# Side-chain swaps in a nanobody against a glutaredoxin domain-containing protein

The target, a glutaredoxin domain-containing protein from Gammaproteobacteria: MSIIRFILGRIILILNQLTLPKPVARTAEQQIQINQLTQQLSLYEMLACPYCVKVRREFFRLGLNITTVDVKKNPAEMDRLVQHGGKFQVPCLKIVAQDDTIWLYESEQIIQHVHALLET

The starting binder, a nanobody: QVQLQESGGGLVQPGGSLRLSCAASGSIANVRVMGWYRQAPGKQREPVAISSRRRTTSYAEPVKGRFTISRDNAQNKVYLQMNSLKPEDTAVYYCWLLDEDTPEYSWGQGTQVTVSS

A model of the two together, with the target as the first chain:
């Protein structure tokens, strides 16, 4: 089982790299404003998780500079996700509010959030 | 920073309806994104509904077809119409928004919704 998952993970990463979408074109000033709108967001993920790849591809297409946190490489952040998010599930979008933190699960919900945020 | 105050919660029987209201202290015409979260006892907040500036909406799967988000820019209010309520909808409901001018998320104090027989 772990060998099969490792091979599938490598295939997913290779296909992702070979088929990256074309990002939205923006001026440098527009990109600075987009970066400000997304600076409170972090994506908790695992590199080869298919749903995480789906989210990262959409972030790349949209030209978003959202910090990613690989929970396999960061045990303390894995613990933070479980303790404060409420479950060990990736992808999860961490949203830092003024006095609180919101943990948004499910790739579809994450994508819908950033689409709504960017809509002018 | 816009201040938010929810109202309209209460006790309702399964199958009933409630309309939540969220009053904003300032104009919501320039809000980038707004929505509702809920938090059941002992659980983390979870999304319920989201609306973009152009009023494109999305909903969490448990509430699709039953809940409707809307807003009134003239009165600076956000609404959540909740129909066909179930016991699992029992939670504190919070409205939130992201203001364009100070791109910080704001959220209210919450309103309790209790669905039981």
């Amino acid at each position: 089982m772990s060998i099969i998952r490792f091979i599938l993970g490598r295939i997913i990463l290779i296909l992702n790299q070979l088929t990256l979408p074309k990002p939205v074109a923006r001026t440098a000033e527009q990109q600075i404003q987009i970066n400000q709108l997304t600076q409170q967001l972090s994506l908790y993920e695992m590199l080869a998780c298919p749903y995480c790849v789906k989210v990262r591809r959409e972030f790349f297409r949209l030209g978003l500079n959202i910090t990613t946190v690989d929970v396999k490489k960061n045990p303390a952040e894995m613990d933070r996700l479980v303790q404060h998010g409420g479950k060990f599930q990736v992808p999860c979008l961490k949203i830092v509010a003024q006095d609180d933190t919101i943990w948004l699960y499910e790739s579809e919900q994450i994508i819908q959030h950033v689409h709504a945020l960017l809509e002018t | 920073q816009v201040q938010l105050q929810e109202s309209g919660g209460g006790l309702v029987q399964p199958g009933g309806s409630l309309r939540l209201s969220c009053a904003a202290s300032g104009s919501i015409a320039n809000v980038r994104v707004m929505g509702w979260y809920r938090q059941a006892p002992g659980k983390q907040r979870e999304p319920v509904a989201i609306s973009s500036r152009r009023r494109t909406t999305s909903y969490a799967e448990p509430v699709k077809g039953r809940f409707t988000i809307s807003r009134d820019n003239a009165q600076n209010k956000v609404y959540l119409q909740m129909n066909s309520l179930k016991p699992e909808d029992t939670a504190v409901y919070y409205c939130w928004l992201l203001d364009e001018d100070t791109p910080e998320y704001s959220w209210g104090q919450g309103t309790q919704v209790t669905v039981s027989s």

The site combined the target's helical residues Q36, L37 and Q112 to L117 with neighbouring strands and the terminal E119 and T120. The binder's first two complementarity-determining loops, CDR1 and CDR2, lay mainly along the target's last helix and tail. CDR3 reached across helices and strands, while the framework met target D100, I102 and L104.

All structures and binding outcomes here were computed, and none was measured. Numbering is sequential along each chain, without an antibody scheme. Each candidate was made from the template, the best design up to that point.

## 1. Positions 32 and 53

The candidate with R to K at position 32 and R to G at position 53 showed a large loss of predicted affinity. In CDR1, R32 had rested against target L37 and hydrogen-bonded to the backbone of target L117, while R53 in CDR2 had only grazed target E119. The candidate could not be placed reliably on the target. Glycine may have loosened CDR2, but the two effects could not be separated.

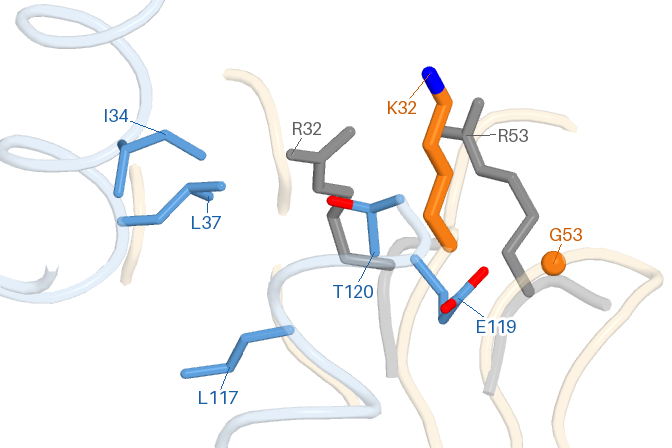
R to K at position 32 and R to G at position 53 near target L37, L117 and E119, with old side chains gray, new ones orange and target residues blue. Dashes in these pictures mark polar contacts in a single prediction; the description keeps to bonds found in a majority of the models.

## 2. Positions 58 and 103

Swapping S to T at position 58 and P to G at position 103 made predicted binding weaker. S58 in CDR2 had hydrogen-bonded to target Q112, and P103 in CDR3 had lain against target Q36 and L37. No dependable complex emerged, although removing the proline ring plausibly cost some contact with that helix.

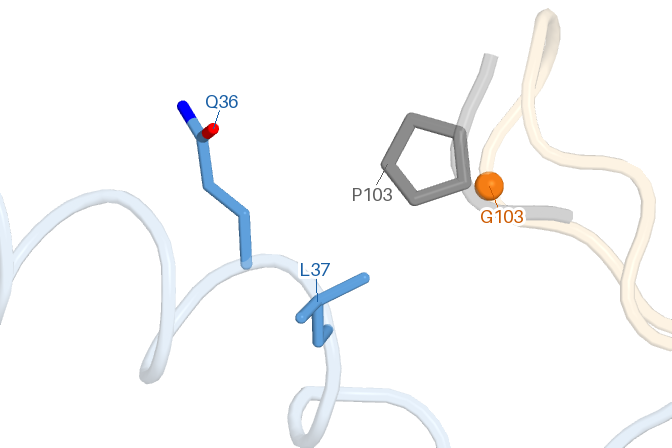
P to G at position 103, beside target Q36 and L37.

## 3. Positions 32 and 50

With R to E at position 32 and I to L at position 50 on the binder, predicted affinity fell sharply relative to the template. The first swap reversed a charge near target L37 and L117, and the second reshaped a CDR2 side chain that had touched target H113. Repulsion from target E119 was conceivable, but the binder's placement was too uncertain to tell.

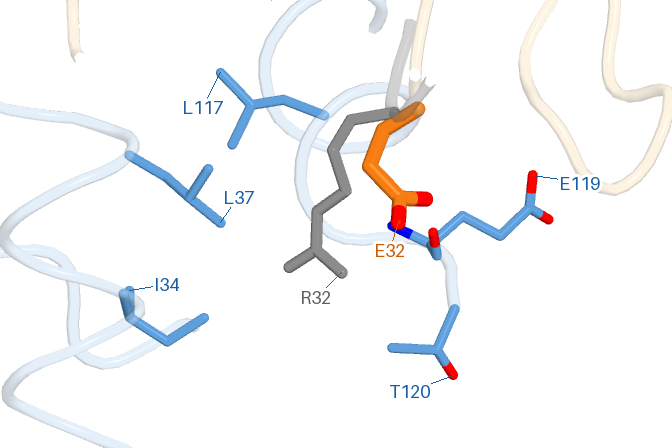
R to E at position 32, overlaid on the template's pose near target L37, L117 and E119.

## 4. Positions 33 and 103

The candidate with V to I at position 33 and P to Y at position 103 gained predicted affinity and became the template. In CDR1, V33 had touched target A116 and L117, whereas I33 met target H113 and A116. Y103 kept proline's contacts with target Q36 and L37 and its backbone hydrogen bond to target Q40, and added a hydrogen bond to target Q33.

Tyrosine's greater reach along the helix may have helped, though either swap could have been responsible. Elsewhere, binder W107 gained a contact, while binder I50, T56 and L98 lost contacts.

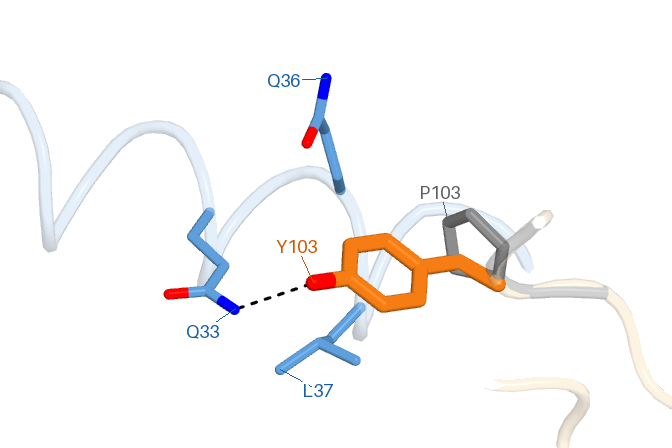
P to Y at position 103, with target Q33, Q36 and L37.

## 5. Positions 50 and 105

Swapping I to F at position 50 and Y to M at position 105 made predicted binding much weaker. I50 had only brushed target Q112 and H113, but Y105 in CDR3 had sat against target I95, A97 and H113, hydrogen-bonding to the histidine. Methionine offered neither a ring nor a hydroxyl, and phenylalanine may have crowded the helix. Without a trustworthy structure, both explanations remained guesses.

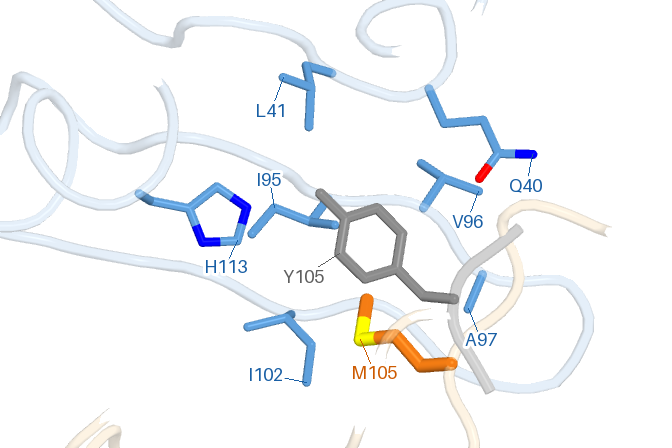
Y to M at position 105, among target I95, A97 and H113.

## 6. Positions 53 and 105

With R to Q at position 53 and Y to W at position 105, predicted affinity dropped far below the template's. The complex was not modelled with confidence. Because R53 had merely skimmed target E119 and T120, suspicion fell more on tryptophan, which was bulkier than tyrosine and lacked its hydroxyl for bonding to target H113.

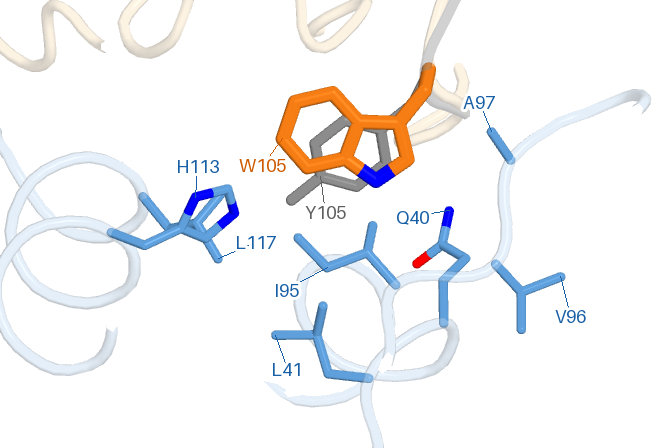
Y to W at position 105, superimposed on the template's pose beside target I95, A97 and H113.

## 7. Positions 104 and 105

The candidate with E to D at position 104 and Y to F at position 105 lost predicted affinity. E104 in CDR3 had made only glancing contact with target Q40 and Q98, and D104 settled against the latter. F105 stayed on target I95 and A97 and touched target Q40, but lost both the packing and the hydrogen bond with target H113. This suggested a role for the tyrosine hydroxyl, although the neighbouring swap may have contributed.

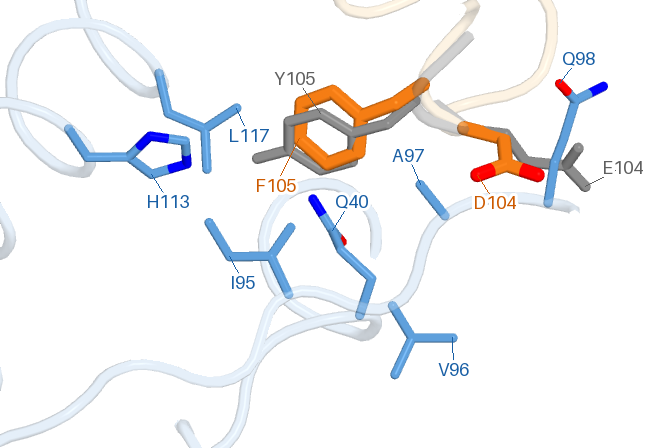
E to D at position 104 and Y to F at position 105, with target Q40, I95, Q98 and H113.

## 8. Positions 32 and 54

Swapping R to L at position 32 and R to S at position 54 made computed binding far weaker. R32 had leaned on target L37 and L117, while R54 in CDR2 had packed against and hydrogen-bonded to target E119 and T120. Serine was probably too short to hold that tail in the same way, but no reliable arrangement was obtained to check this.

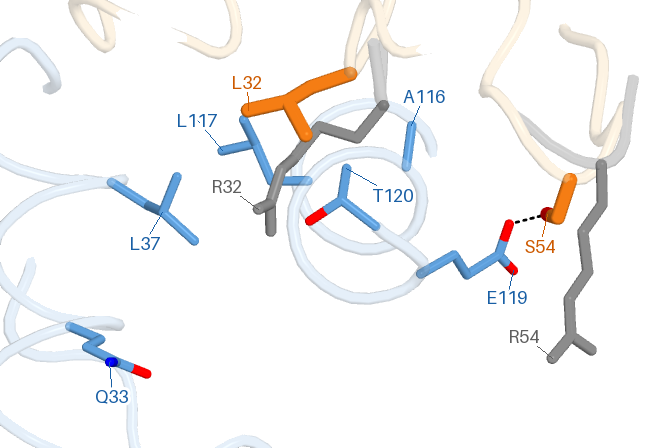
R to L at position 32 and R to S at position 54, near target L37, L117, E119 and T120.

## 9. Positions 52 and 105

With S to K at position 52 and Y to T at position 105 on the binder, predicted affinity decreased steeply relative to the template. S52 in CDR2 had fitted against target A116 and hydrogen-bonded to target E119. Lysine may have been too long for that space, and threonine too short to span target I95 and H113 as tyrosine had. The new contacts could not be established.

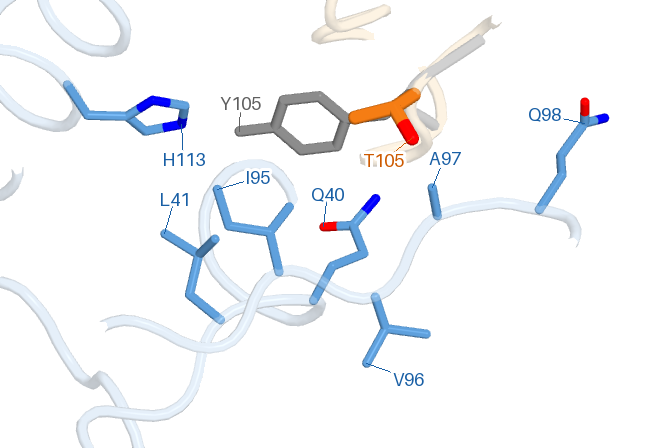
Y to T at position 105, laid onto the template's pose near target I95, A97 and H113.

## 10. Positions 52 and 58

The candidate with S to T at position 52 and S to Y at position 58 gained predicted affinity, and both swaps were carried forward. T52 remained against target A116, though without serine's hydrogen bond to target E119. Y58 exchanged a hydrogen bond to target Q112 for packing against target Q112 and A116.

Covering more of the helix may have outweighed the lost polar contacts. Binder Y105 also gained a backbone hydrogen bond with target Q98, while binder R54 lost its bond to target T120, so the cause need not have been local.

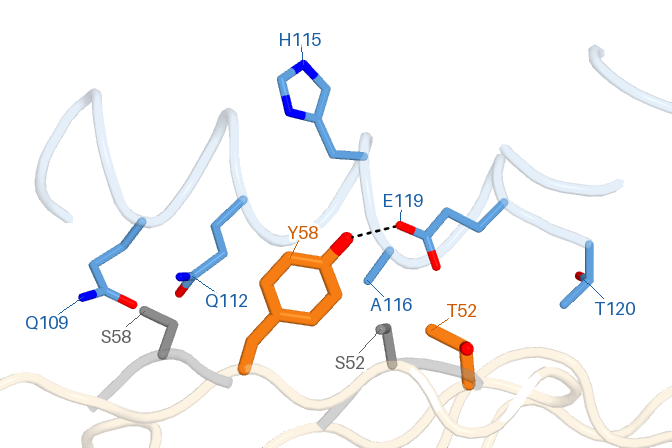
S to T at position 52 and S to Y at position 58, with target Q112, A116 and E119.

## 11. Positions 98 and 100

Swapping L to F at position 98 and E to G at position 100 made predicted binding stronger, and this candidate became the template. In CDR3, L98 had scarcely reached target L37 and L117, whereas the larger phenylalanine packed against both leucines, a natural match for a nonpolar ring.

Binder position 100 made no lasting contact before or after, but glycine could have helped by removing a charge or freeing the loop. Hydrogen bonds also formed from binder T52 to target E119 and from binder R54 to the backbone of target T120.

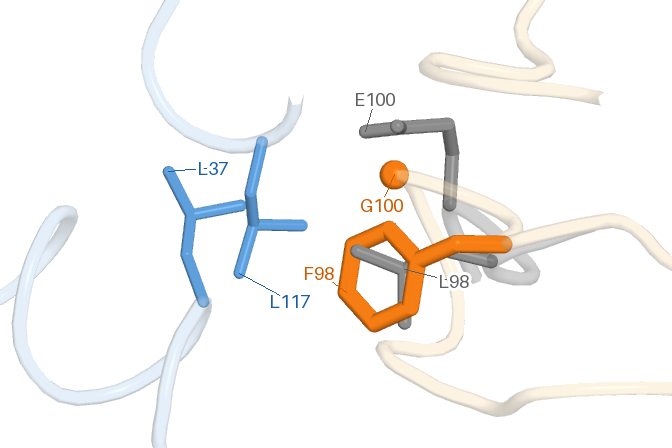
L to F at position 98 and E to G at position 100, with target L37 and L117.

## 12. Positions 54 and 56

With R to T at position 54 and T to Y at position 56, predicted affinity fell far below that of the template. These CDR2 residues had held the tail, R54 bonding to the backbone of target T120 and T56 to target E119. Both bonds disappeared: T54 simply touched target E119, and Y56 met target Q109 and Q112. Framework contacts with target I102 and L104 were lost too, suggesting that the binder had shifted.

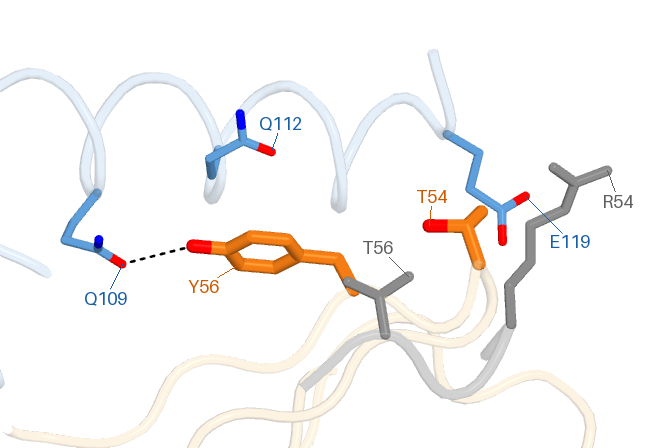
R to T at position 54 and T to Y at position 56, with the old binder overlaid on the new pose near target Q109, Q112 and E119.

## 13. Positions 59 and 103

The candidate with Y to R at position 59 and Y to D at position 103 suffered a large loss of predicted affinity. Y59 in CDR2 had hardly touched target Q112, and R59 found no stable partner. D103 retained contact with target L37 but gave up tyrosine's packing and hydrogen bond with target Q36. A charge beside leucine was probably unfavourable, and the framework again lost contacts with target I102 and L104.

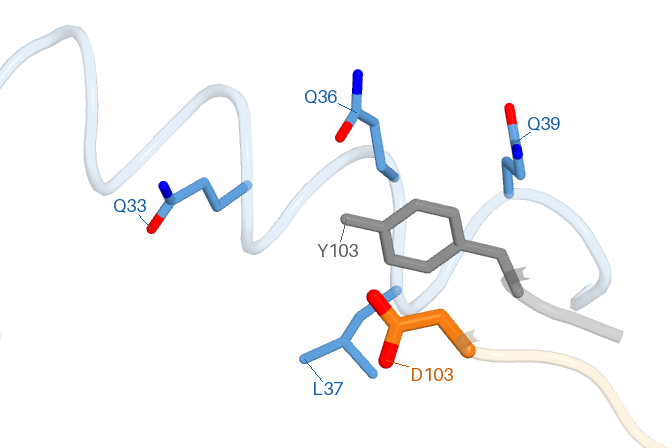
Y to D at position 103, beside target Q33, Q36 and L37.

## 14. Positions 56 and 103

Swapping T to D at position 56 and Y to T at position 103 made modelled binding weaker. D56 lost threonine's hydrogen bond to target E119, perhaps through repulsion between the acids. That glutamate also parted from binder T52 and formed a salt bridge with binder R53. T103 touched target Q36 and hydrogen-bonded to target Q39, but no longer covered target L37. The new polar contacts apparently did not compensate.

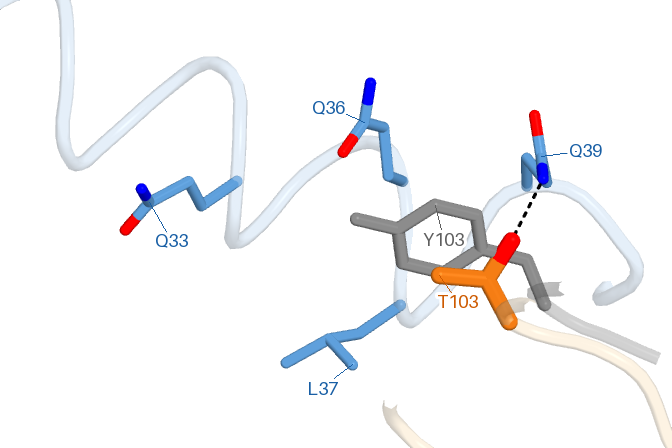
Y to T at position 103, beside target Q36, L37 and Q39.

## 15. Positions 32 and 58

With R to V at position 32 and Y to H at position 58 on the binder, predicted affinity roughly matched the template's, and neither swap was kept. V32 gave up arginine's contact with target L37 and its bond to target L117, only brushing the last helix. H58 stayed on target Q112 but left target A116.

R32 therefore seemed dispensable, at least in this setting. Earlier losses involving that position may have reflected the particular replacements or their partner swaps.

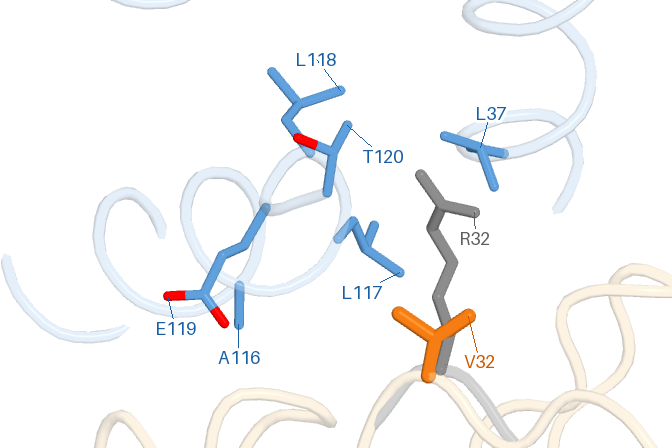
R to V at position 32, near target L37, A116 and L117.

## 16. Positions 31 and 103

The candidate with V to K at position 31 and Y to P at position 103 lost predicted affinity. Position 31 in CDR1 had no persistent contact in either form. The restored proline touched target Q36 and made a backbone bond to target Q40, but lacked tyrosine's hydrogen bond to target Q36 and its packing on target L37. This fitted a preference for tyrosine, although CDR2 also lost bonds to target E119 and T120.

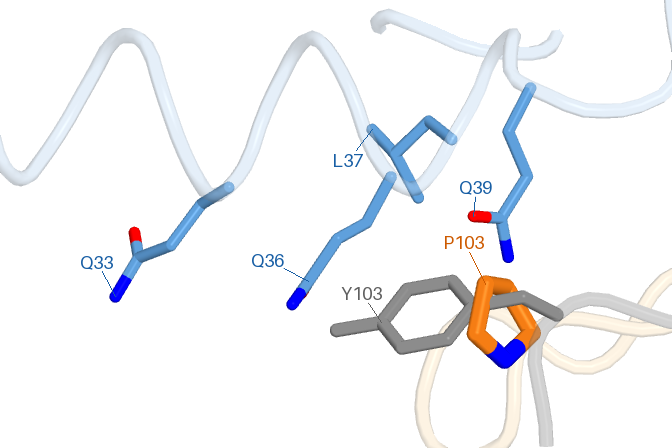
Y to P at position 103, with target Q33, Q36 and L37.

## 17. Positions 32 and 105

Swapping R to W at position 32 and Y to W at position 105 made predicted binding much weaker. R32 had bridged target L37 and L117, and Y105 had nestled among target Q40, L41, I95, A97 and H113. No credible complex was found. As in candidate 6, tryptophan may have overfilled the tyrosine's space, but again it was not tested alone.

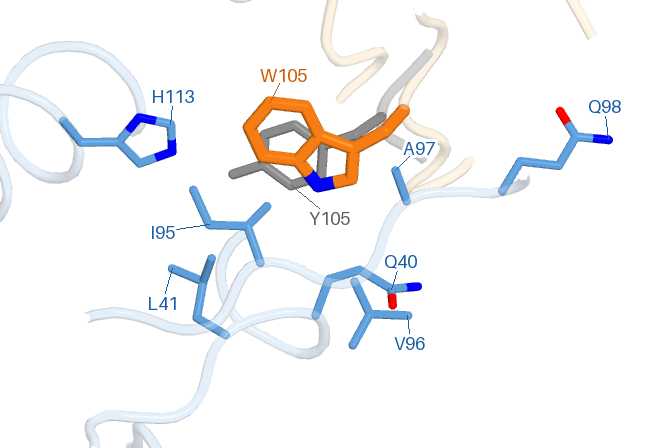
Y to W at position 105, placed on the template's pose among target Q40, L41, I95 and H113.

## 18. Positions 59 and 98

With Y to N at position 59 and F to S at position 98, predicted affinity decreased greatly relative to the template. N59 lost only a faint contact with target Q112, whereas S98 lost phenylalanine's packing against target L37 and L117. Uncovering those leucines was the likelier cause, although both candidates that replaced Y59 fared very poorly, so an indirect role for that residue remained possible.

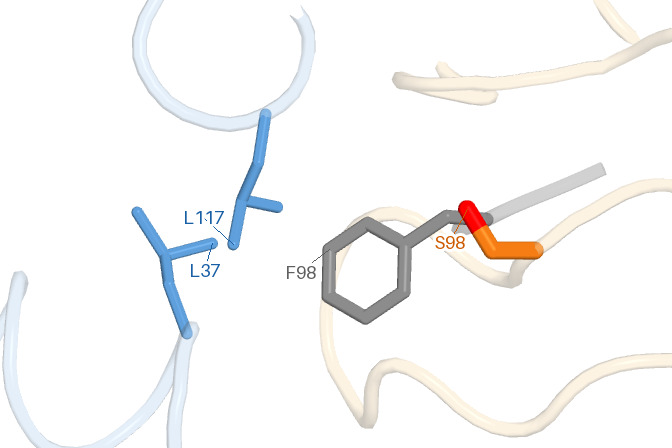
F to S at position 98, with target L37 and L117.

## The resulting design

Candidate 11 was the best overall: QVQLQESGGGLVQPGGSLRLSCAASGSIANVRIMGWYRQAPGKQREPVAISTRRRTTYYAEPVKGRFTISRDNAQNKVYLQMNSLKPEDTAVYYCWLFDGDTYEYSWGQGTQVTVSS

It carried I33, T52, Y58, F98, G100 and Y103 from candidates 4, 10 and 11. Its predicted binding was far better than that of the starting nanobody, and its interface was modelled with moderate confidence.

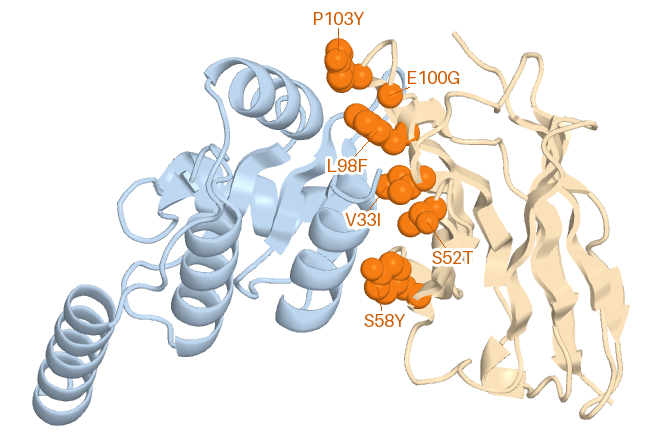
The whole final complex, with the target pale blue, the binder pale orange and side chains that differ from the start as orange spheres.

## What the predictions favored

Because swaps came in pairs, preferences at single positions were inferences. The predictions chiefly favored aromatic side chains in CDR3: phenylalanine at 98 over target L37 and L117, tyrosine at 103 along target Q36 and L37, and tyrosine at 105, with its ring against target I95 and A97 and its hydroxyl available to target H113.

Along the last helix and tail, they favored isoleucine at 33 and threonine at 52 beside target A116, a ring at 58 against target Q112, and arginine at 54 and threonine at 56 to hydrogen-bond with target T120 and E119. The best design also kept its framework against target D100, I102 and L104.

Swaps to avoid, on this evidence, included any replacement of binder Y105, small or acidic residues at 103, serine at 98, shorter side chains at 54, and bulky or acidic ones at 56. Binder R53 and Y59 deserved caution despite their faint contacts, since every candidate that changed either was predicted to bind far more weakly.